Antibody mutations at an interface with NrdH-redoxin

The target was NrdH-redoxin from the bacterial candidate phyla: MKEEKVIVYSTPVCMYCNMLKDWFDEKGVKYESIDVSQDPEKARFIAEKTGQLGVPVTQIGEGDFVLGFDQVKLTEILKLD

The starting antibody Fv, numbered sequentially along each chain, was: VH: QVQLVQSGAEVKKPGSSVKVSCKASGGSFRNAAYSWVRQAPGQGLEWMGWIYPFLGMINYAQKFQGRVIITADESSNTAYMELNSLKSEDTAVYYCAKEGPIPDPGIGFFGISFIDIWGQGTMVTVSS VL: DIVLTQTPLSLPVSLGDQASISCRSSQSLVGINGNNMLHWYLQKPGQSPKLLIYKASNRASGVPDRFSGSGSGTDFTLKISRVEAEDLGVYFCSQNVNVLVKTFGAGTKLELK

The two are predicted to dock like this:
Amino acid sequence: MKEEKVIVYSTPVCMYCNMLKDWFDEKGVKYESIDVSQDPEKARFIAEKTGQLGVPVTQIGEGDFVLGFDQVKLTEILKLD
Amino acid sequence: QVQLVQSGAEVKKPGSSVKVSCKASGGSFRNAAYSWVRQAPGQGLEWMGWIYPFLGMINYAQKFQGRVIITADESSNTAYMELNSLKSEDTAVYYCAKEGPIPDPGIGFFGISFIDIWGQGTMVTVSS
Amino acid sequence: DIVLTQTPLSLPVSLGDQASISCRSSQSLVGINGNNMLHWYLQKPGQSPKLLIYKASNRASGVPDRFSGSGSGTDFTLKISRVEAEDLGVYFCSQNVNVLVKTFGAGTKLELK
């Protein structure tokens, strides 16, 4: 069940964002990356969904938003090894 | 240490506008959020809105939507608040206030979540 | 709209007393990270507000340990174990469980009997 749409909201200077993307690449997770520093409407969207201005934020499908580089929660939701 | 220095007191007539400045020093201007909070004489604190220049984000309190304009000038490290169509009940001290970053495990630089530094305040008096 | 109700609105004390100030929220202030997004500020006479406590229980830098914050969800308390003259002023609770919006309680005036 890795066919849910996965979106990583990030900025280029975010260390944890880059670590998360590297970890997804290692695990073979397909994702779209959105640079919220270039898209104020997306920045507002994730702030409203998460209650925080922090990145990375991982959106899985329509309803799951994972704040930060939370490997445990991402593994559980994406059903990774 | 971040300091916020605001423009001086103003006396305005009803129907006019005021623009208050807030100059930040001692830190990264771009990577902080700046709120505007007012306090009428003898009253409590009323949040008006904020700006986060790094993300280009602005949000206003519903009460002030359509009358308040919050901007930032990164070249001068200055935030501005303009309040239009002034009424006598807009007489207040206007504060700018900075939200500090709070590091959170696994989260980047955008963990800004509460006001930590306040400017000295700007008295705006609206009278006929 | 989240409403913060502070009690009491006025708290007369003698120096050396213990003081306790309540802030009650109309909705839970627990954010997605599990943090209580409730903060306390002190405004001394003629001064700007200053941060005392953030995220319910964390003292800001330079705040004496006689100040403590507690509570979670909707009910929060600020305690001062031994009131000093420099503690007099108005205490505000504030919330931003939605980081885009902030609200303040009406304030509690700590004053001498």

All structures and binding changes described here were computed predictions, not measurements.

The first candidate put glycine in place of both heavy-chain Ile107, which lay against target Leu67, and light-chain Val99, which covered target Gly51, Gln52 and Leu53. Predicted affinity was essentially unchanged, and the starting design remained the running best. Heavy-chain Gly107 grazed target Gly68 and Phe69, while light-chain Gly99 formed a backbone hydrogen bond with target Ala47. New packing elsewhere may have offset the lost side chains: light-chain Ile32 reached target Lys49 and Phe65, and light-chain Asn98 reached target Glu48.

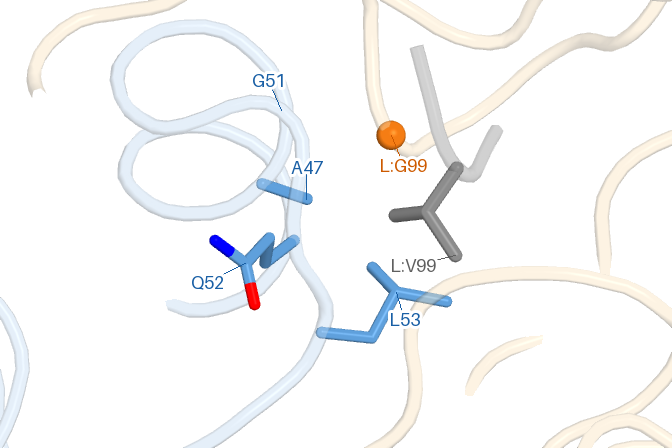
Glycine (orange) in place of light-chain Val99 (gray), with target Ala47, Gly51, Gln52 and Leu53 (blue). The close-ups each come from a single predicted structure, whose polar contacts are dashed; the description keeps to bonds found in a majority of the models.

The second candidate combined threonine in place of heavy-chain Ile107, the neighbor of target Leu67, with glutamate in place of heavy-chain Phe110, which brushed target Gly54 and Val55. It roughly matched the running best in silico and was not kept. Both new residues formed backbone hydrogen bonds, the threonine with target Phe69 and the glutamate with target Val55, perhaps balancing the lost isoleucine packing.

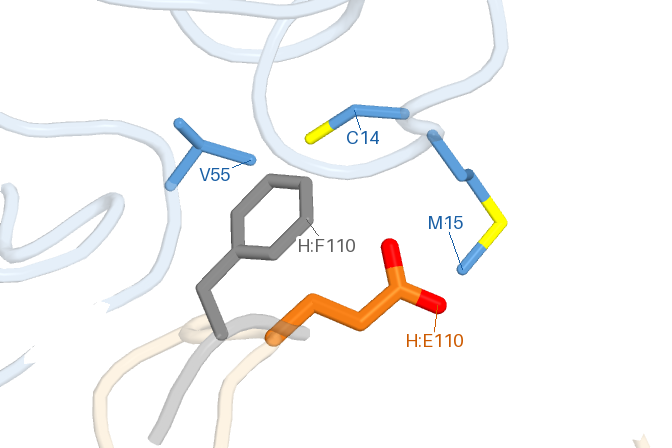
Glutamate in place of heavy-chain Phe110 near target Cys14, Met15 and Val55, with the old binder overlaid on the new pose.

Next came phenylalanine in place of heavy-chain Ile107 and tyrosine in place of light-chain Val99, enlarging the residues that met target Leu67 and target Gly51 through Leu53, respectively. Predicted affinity decreased. The complex could not be modelled reliably, so crowding by either ring was only a possible explanation.

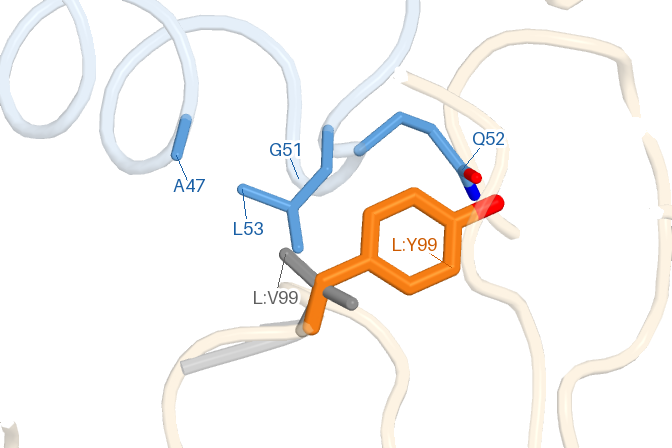
Tyrosine in place of light-chain Val99, overlaid on the earlier pose beside target Ala47, Gly51, Gln52 and Leu53.

Glutamate in place of heavy-chain Phe110, the ring that skimmed target Gly54 and Val55, was then tried alone. This candidate outperformed the starting design in silico and became the running best. The backbone hydrogen bond with target Val55 reappeared, suggesting that exchanging a poorly used ring for a charged side chain let the loop settle against the target. The threonine in the second candidate had apparently cancelled this benefit.

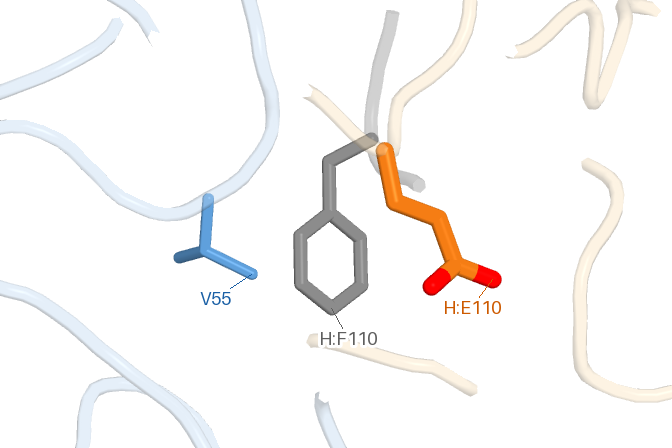
Glutamate in place of heavy-chain Phe110 beside target Val55, with the old binder overlaid on the new pose.

The fifth candidate carried asparagine in place of heavy-chain Tyr52, which rested on target Leu53, and arginine in place of light-chain Leu100, which rested on target Ala47. Predicted affinity decreased sharply, and no dependable binding arrangement emerged. Both mutations brought strongly polar groups to nonpolar contacts, a plausible cost that could not be assigned to either alone.

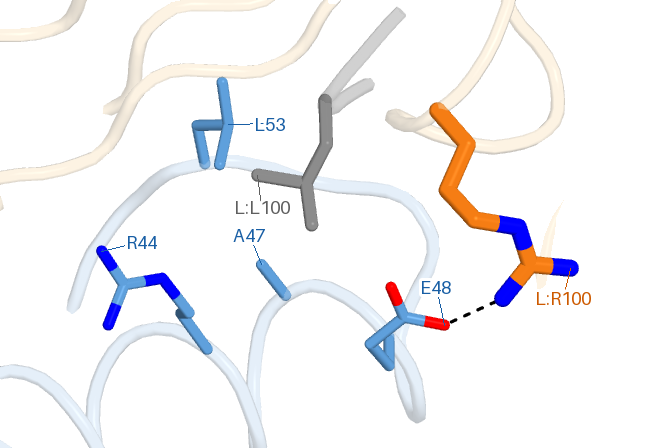
Arginine in place of light-chain Leu100, with target Arg44, Ala47, Glu48 and Leu53.

Tryptophan in place of heavy-chain Gly108 was paired with tyrosine in place of heavy-chain Phe109. The glycine had shared a backbone hydrogen bond with target Phe69, and the phenylalanine had nestled among target Gln52, Gly54, Val55, Leu67 and Gly68. The pair greatly underperformed the running best in silico. Tryptophan only grazed target Pro56, tyrosine only grazed target Tyr16, Gln52 and Val55, and heavy-chain Phe54 lost target Val55. The added bulk probably kept the loop from seating closely.

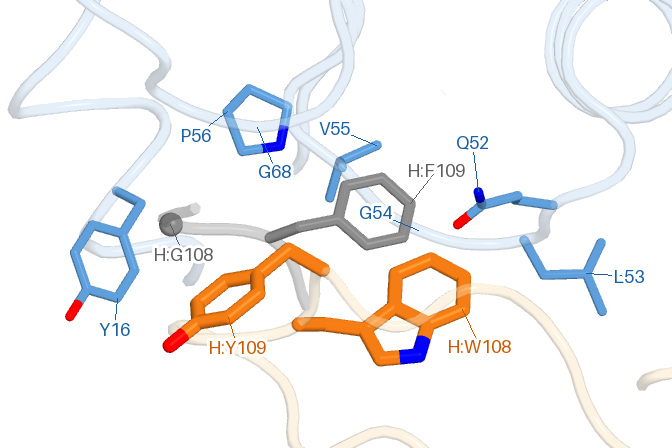
Tryptophan in place of heavy-chain Gly108 and tyrosine in place of heavy-chain Phe109, with target Tyr16, Gln52 through Pro56, and Gly68.

Another candidate put glutamate in place of heavy-chain Phe109, the ring amid target Gln52, Gly54, Val55, Leu67 and Gly68. The result was a decrease in predicted affinity. The glutamate found no lasting partner and the binder shifted, gaining contacts with target Tyr16, Leu53 and Gly54 but losing others, including the backbone bond from heavy-chain Ile107 to target Phe69. The ring seemed to be an anchor that a carboxylate could not replace.

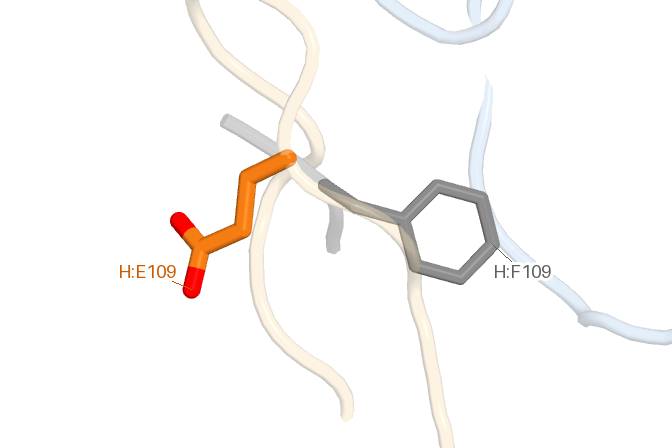
Glutamate in place of heavy-chain Phe109, with the old binder overlaid on the new pose and no target residue near enough to draw.

Glycine in place of light-chain Val99 then returned alone, removing the side chain that covered target Gly51, Gln52 and Leu53. Predicted affinity decreased steeply. The glycine again bonded to the backbone of target Ala47, and other light-chain residues reached target Phe65 and Arg44, but heavy-chain Phe109 lost target Gln52. Valine's packing appeared to outweigh the gains here. Its value probably depended on context, since the first candidate, which differed at heavy-chain positions 107 and 110, had tolerated the same mutation.

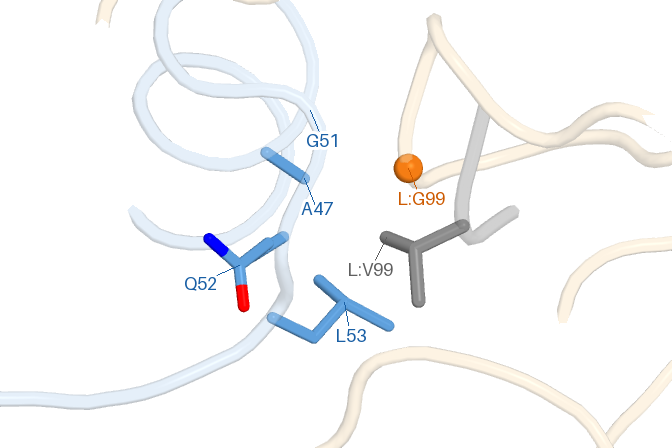
Glycine in place of light-chain Val99, with target Ala47, Gly51, Gln52 and Leu53.

The ninth candidate had glycine in place of heavy-chain Pro105 and leucine in place of light-chain Val97, residues in only glancing contact with target Tyr16 and Gly51, respectively. It underperformed in silico by a wide margin. The glycine made no consistent contact, and the leucine still skimmed target Gly51. These small differences did not explain the outcome, although losing proline's rigidity may have loosened the loop.

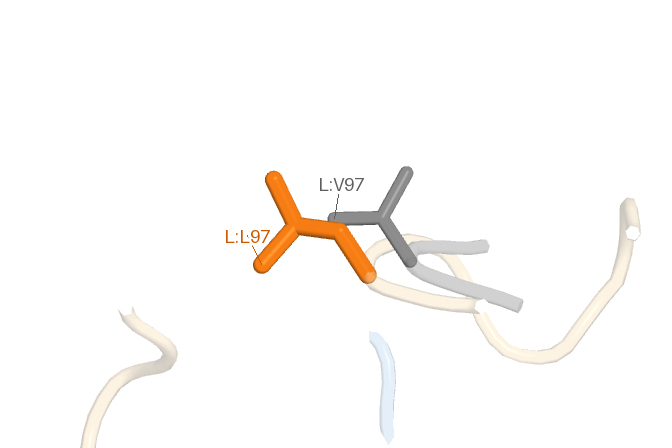
Leucine in place of light-chain Val97, with no target residue near enough to draw.

Glutamine in place of heavy-chain Glu110 neutralized the residue whose backbone bonded to target Val55. Predicted affinity decreased. The glutamine did not engage the target steadily, and heavy-chain Ile107 and Gly108 lost their backbone bonds to target Phe69, though contacts appeared elsewhere with target Ser37 and Gly51. Because the two side chains are similar in size, the charge may have helped position the loop.

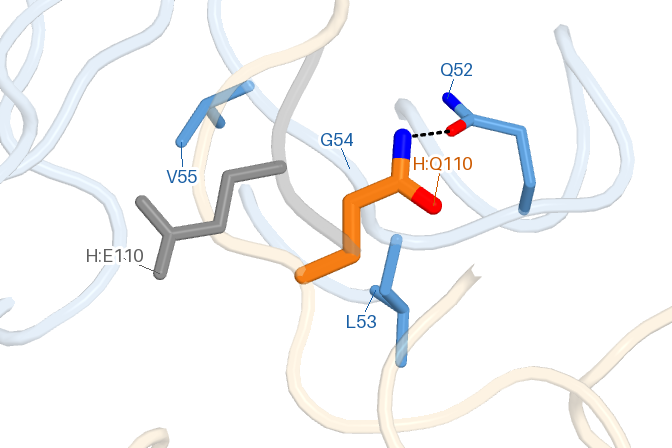
Glutamine in place of heavy-chain Glu110, with target Gln52, Leu53, Gly54 and Val55.

Leucine was next placed at heavy-chain Met57, which lay across target Ala43, Arg44 and Leu53. The candidate underperformed the running best in silico. Leucine kept all those neighbors and added target Pro40, so the contacts offered no explanation. Perhaps the flexible, unbranched methionine fitted the surface more comfortably.

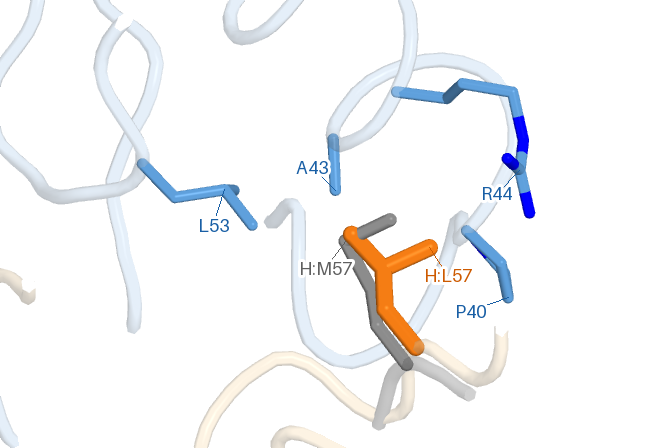
Leucine in place of heavy-chain Met57, with target Pro40, Ala43, Arg44 and Leu53.

The twelfth candidate joined tryptophan in place of heavy-chain Met57, beside target Ala43, Arg44 and Leu53, with valine in place of heavy-chain Gly108, the backbone partner of target Phe69. A large decrease in predicted affinity followed, and the binder's placement was uncertain. The indole may have crowded the target helix, or valine may have resisted a backbone shape accessible to glycine.

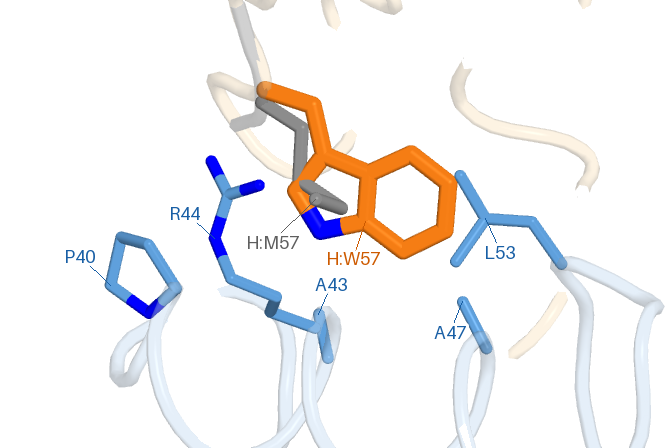
Tryptophan in place of heavy-chain Met57, overlaid on the earlier pose beside target Pro40, Ala43, Arg44, Ala47 and Leu53.

Aspartate in place of heavy-chain Leu55 changed a residue seated against target Val36 and Leu53. Predicted affinity decreased. The aspartate met target Pro40 instead, and heavy-chain Phe54 traded target Val55 for Ser37. A short, charged side chain probably suited this hydrophobic patch poorly, and new light-chain contacts with target Leu67 and Gly51 did not make up the difference.

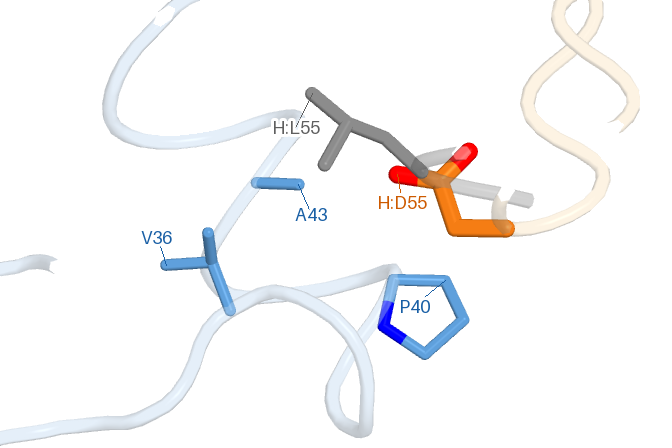
Aspartate in place of heavy-chain Leu55 near target Val36, Pro40 and Ala43, with the old binder overlaid on the new pose.

The next mutation put leucine in place of heavy-chain Glu110, the backbone partner of target Val55. In silico, it underperformed the running best. Leucine lay against target Leu53, Gly54 and Val55 and bonded to the backbone of target Gly54. The binder shifted and the loop changed partners, with heavy-chain Gly106 replacing heavy-chain Ile107 at target Phe69 and heavy-chain Gly108 bonding to target Val55. Glutamate apparently supported a better loop alignment than leucine, glutamine or phenylalanine did.

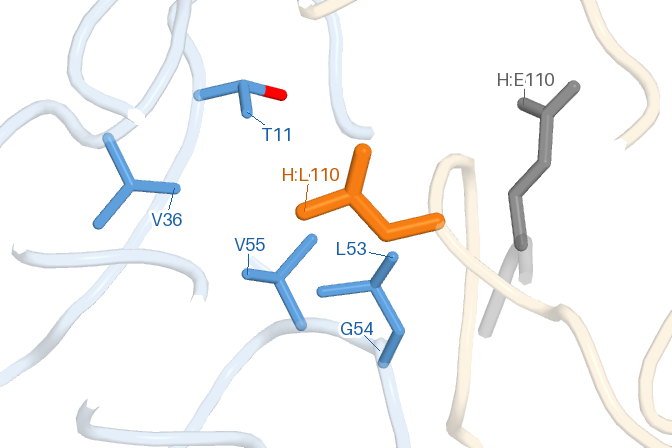
Leucine in place of heavy-chain Glu110 near target Thr11, Val36 and Leu53 through Val55, with the old binder overlaid on the new pose.

Phenylalanine in place of heavy-chain Leu55 revisited the contact with target Val36 and Leu53. Predicted affinity increased, and the mutation joined heavy-chain Glu110 in the running best. The ring kept both neighbors and also reached target Ala43, probably filling the hydrophobic patch more fully than leucine or aspartate. Light-chain Val99 gained packing with target Ala47 and a backbone bond to target Gly51, while heavy-chain Phe54 moved from target Val55 to Ser37 and heavy-chain Phe109 lost target Gln52.

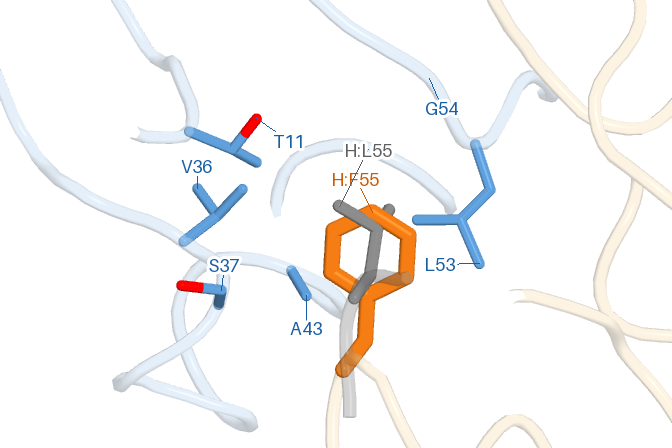
Phenylalanine in place of heavy-chain Leu55, with target Thr11, Val36, Ser37, Ala43, Leu53 and Gly54.

Tyrosine in place of heavy-chain Phe109 was then tried alone, adding a hydroxyl to the ring that now contacted target Gly54, Val55, Leu67 and Gly68. This candidate underperformed in silico. Tyrosine retained that packing and even hydrogen-bonded to the backbone of target Gly54. The bond may not have repaid the cost of stripping water from the hydroxyl, consistent with the poor showing of glutamate here.

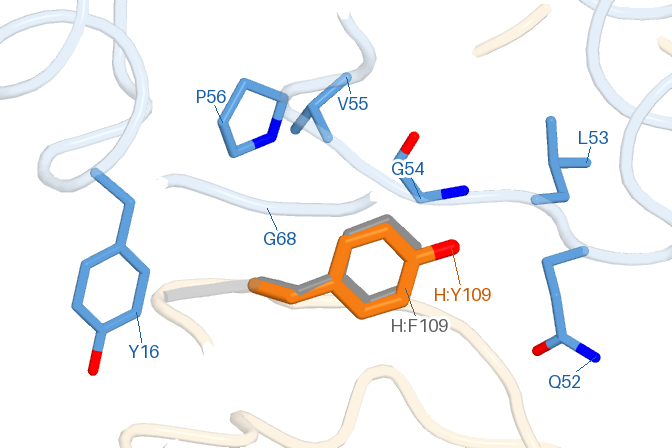
Tyrosine in place of heavy-chain Phe109, with target Tyr16, Gln52 through Pro56, and Gly68.

The seventeenth candidate put leucine in place of heavy-chain Ile112, which held target Leu53 through packing and a backbone bond, and methionine in place of light-chain Ile32, which touched target Thr50 and Leu67. It outperformed the running best in silico, and both mutations were carried forward. Leucine preserved the old interactions, while methionine kept its neighbors and extended to target Phe65. Target Gln52 gained a hydrogen bond and packing from light-chain Asn33 and regained heavy-chain Phe109. Methionine's longer reach was a plausible contributor, but neither mutation was tested alone.

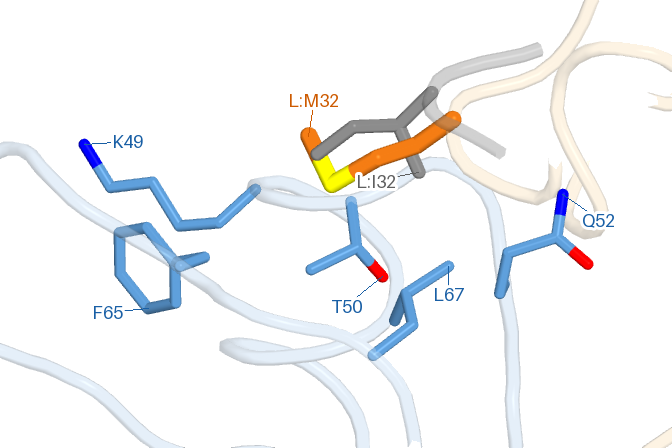
Methionine in place of light-chain Ile32, with target Lys49, Thr50, Gln52, Phe65 and Leu67.

Leucine in place of heavy-chain Pro103 altered a residue with no persistent target contact. Predicted affinity decreased sharply. The leucine brushed target Leu53 and heavy-chain Ile102 settled against it, but heavy-chain Ile107 and Gly108 lost their backbone bonds to target Phe69, and heavy-chain Phe109 lost target Val55. The proline had probably helped indirectly by shaping the loop.

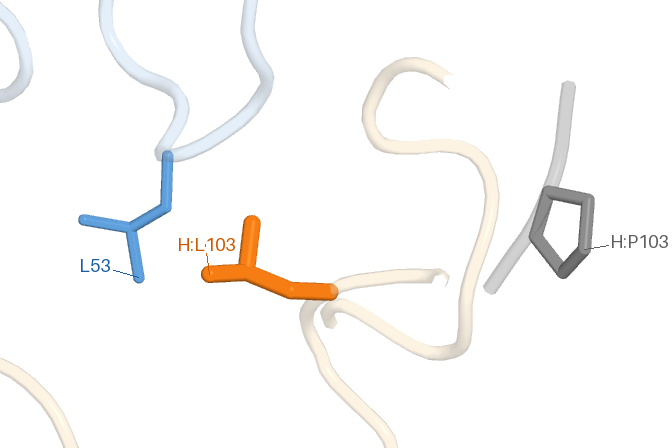
Leucine in place of heavy-chain Pro103 near target Leu53, with the old binder overlaid on the new pose.

The overall best design was the seventeenth candidate, carrying heavy-chain Phe55, Glu110 and Leu112 and light-chain Met32. It far outperformed the starting design in silico, and its interface was predicted with confidence. Its sequence was: VH: QVQLVQSGAEVKKPGSSVKVSCKASGGSFRNAAYSWVRQAPGQGLEWMGWIYPFFGMINYAQKFQGRVIITADESSNTAYMELNSLKSEDTAVYYCAKEGPIPDPGIGFEGLSFIDIWGQGTMVTVSS VL: DIVLTQTPLSLPVSLGDQASISCRSSQSLVGMNGNNMLHWYLQKPGQSPKLLIYKASNRASGVPDRFSGSGSGTDFTLKISRVEAEDLGVYFCSQNVNVLVKTFGAGTKLELK

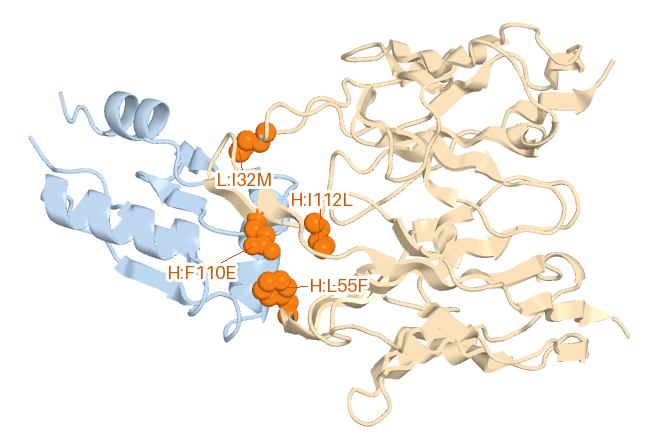
The final complex, with the target pale blue, the binder pale orange and the side chains that differ from the start as orange spheres.

The predictions favored a binder that surrounded target Leu53 with aromatic and aliphatic side chains, supplied by heavy-chain Trp50, Tyr52, Phe55, Met57 and Leu112 and light-chain Val99. On the heavy chain they preferred phenylalanine at position 55, flexible methionine at 57 and a ring without a hydroxyl at 109. Light-chain Met32, favored together with heavy-chain Leu112, covered target Thr50, Phe65 and Leu67, while light-chain Leu100 covered target Ala47. Hydrogen bonds joined heavy-chain Ile58 and Asn59 to target Arg44, and light-chain Asn33 to target Gln52.

The predictions also favored a third heavy-chain binding loop that paired with the target's backbone, through positions 107 and 108 at target Phe69, 110 at target Val55 and 112 at target Leu53. That arrangement appeared best served by heavy-chain Pro103 and Glu110, and possibly Pro105 and Gly108, which were changed only alongside other residues. The changes they disfavored were charge at hydrophobic contacts, loss of the light-chain Val99 side chain on its own, combinations that enlarged heavy-chain Gly108, and removal of those loop prolines, even where new contacts appeared in exchange.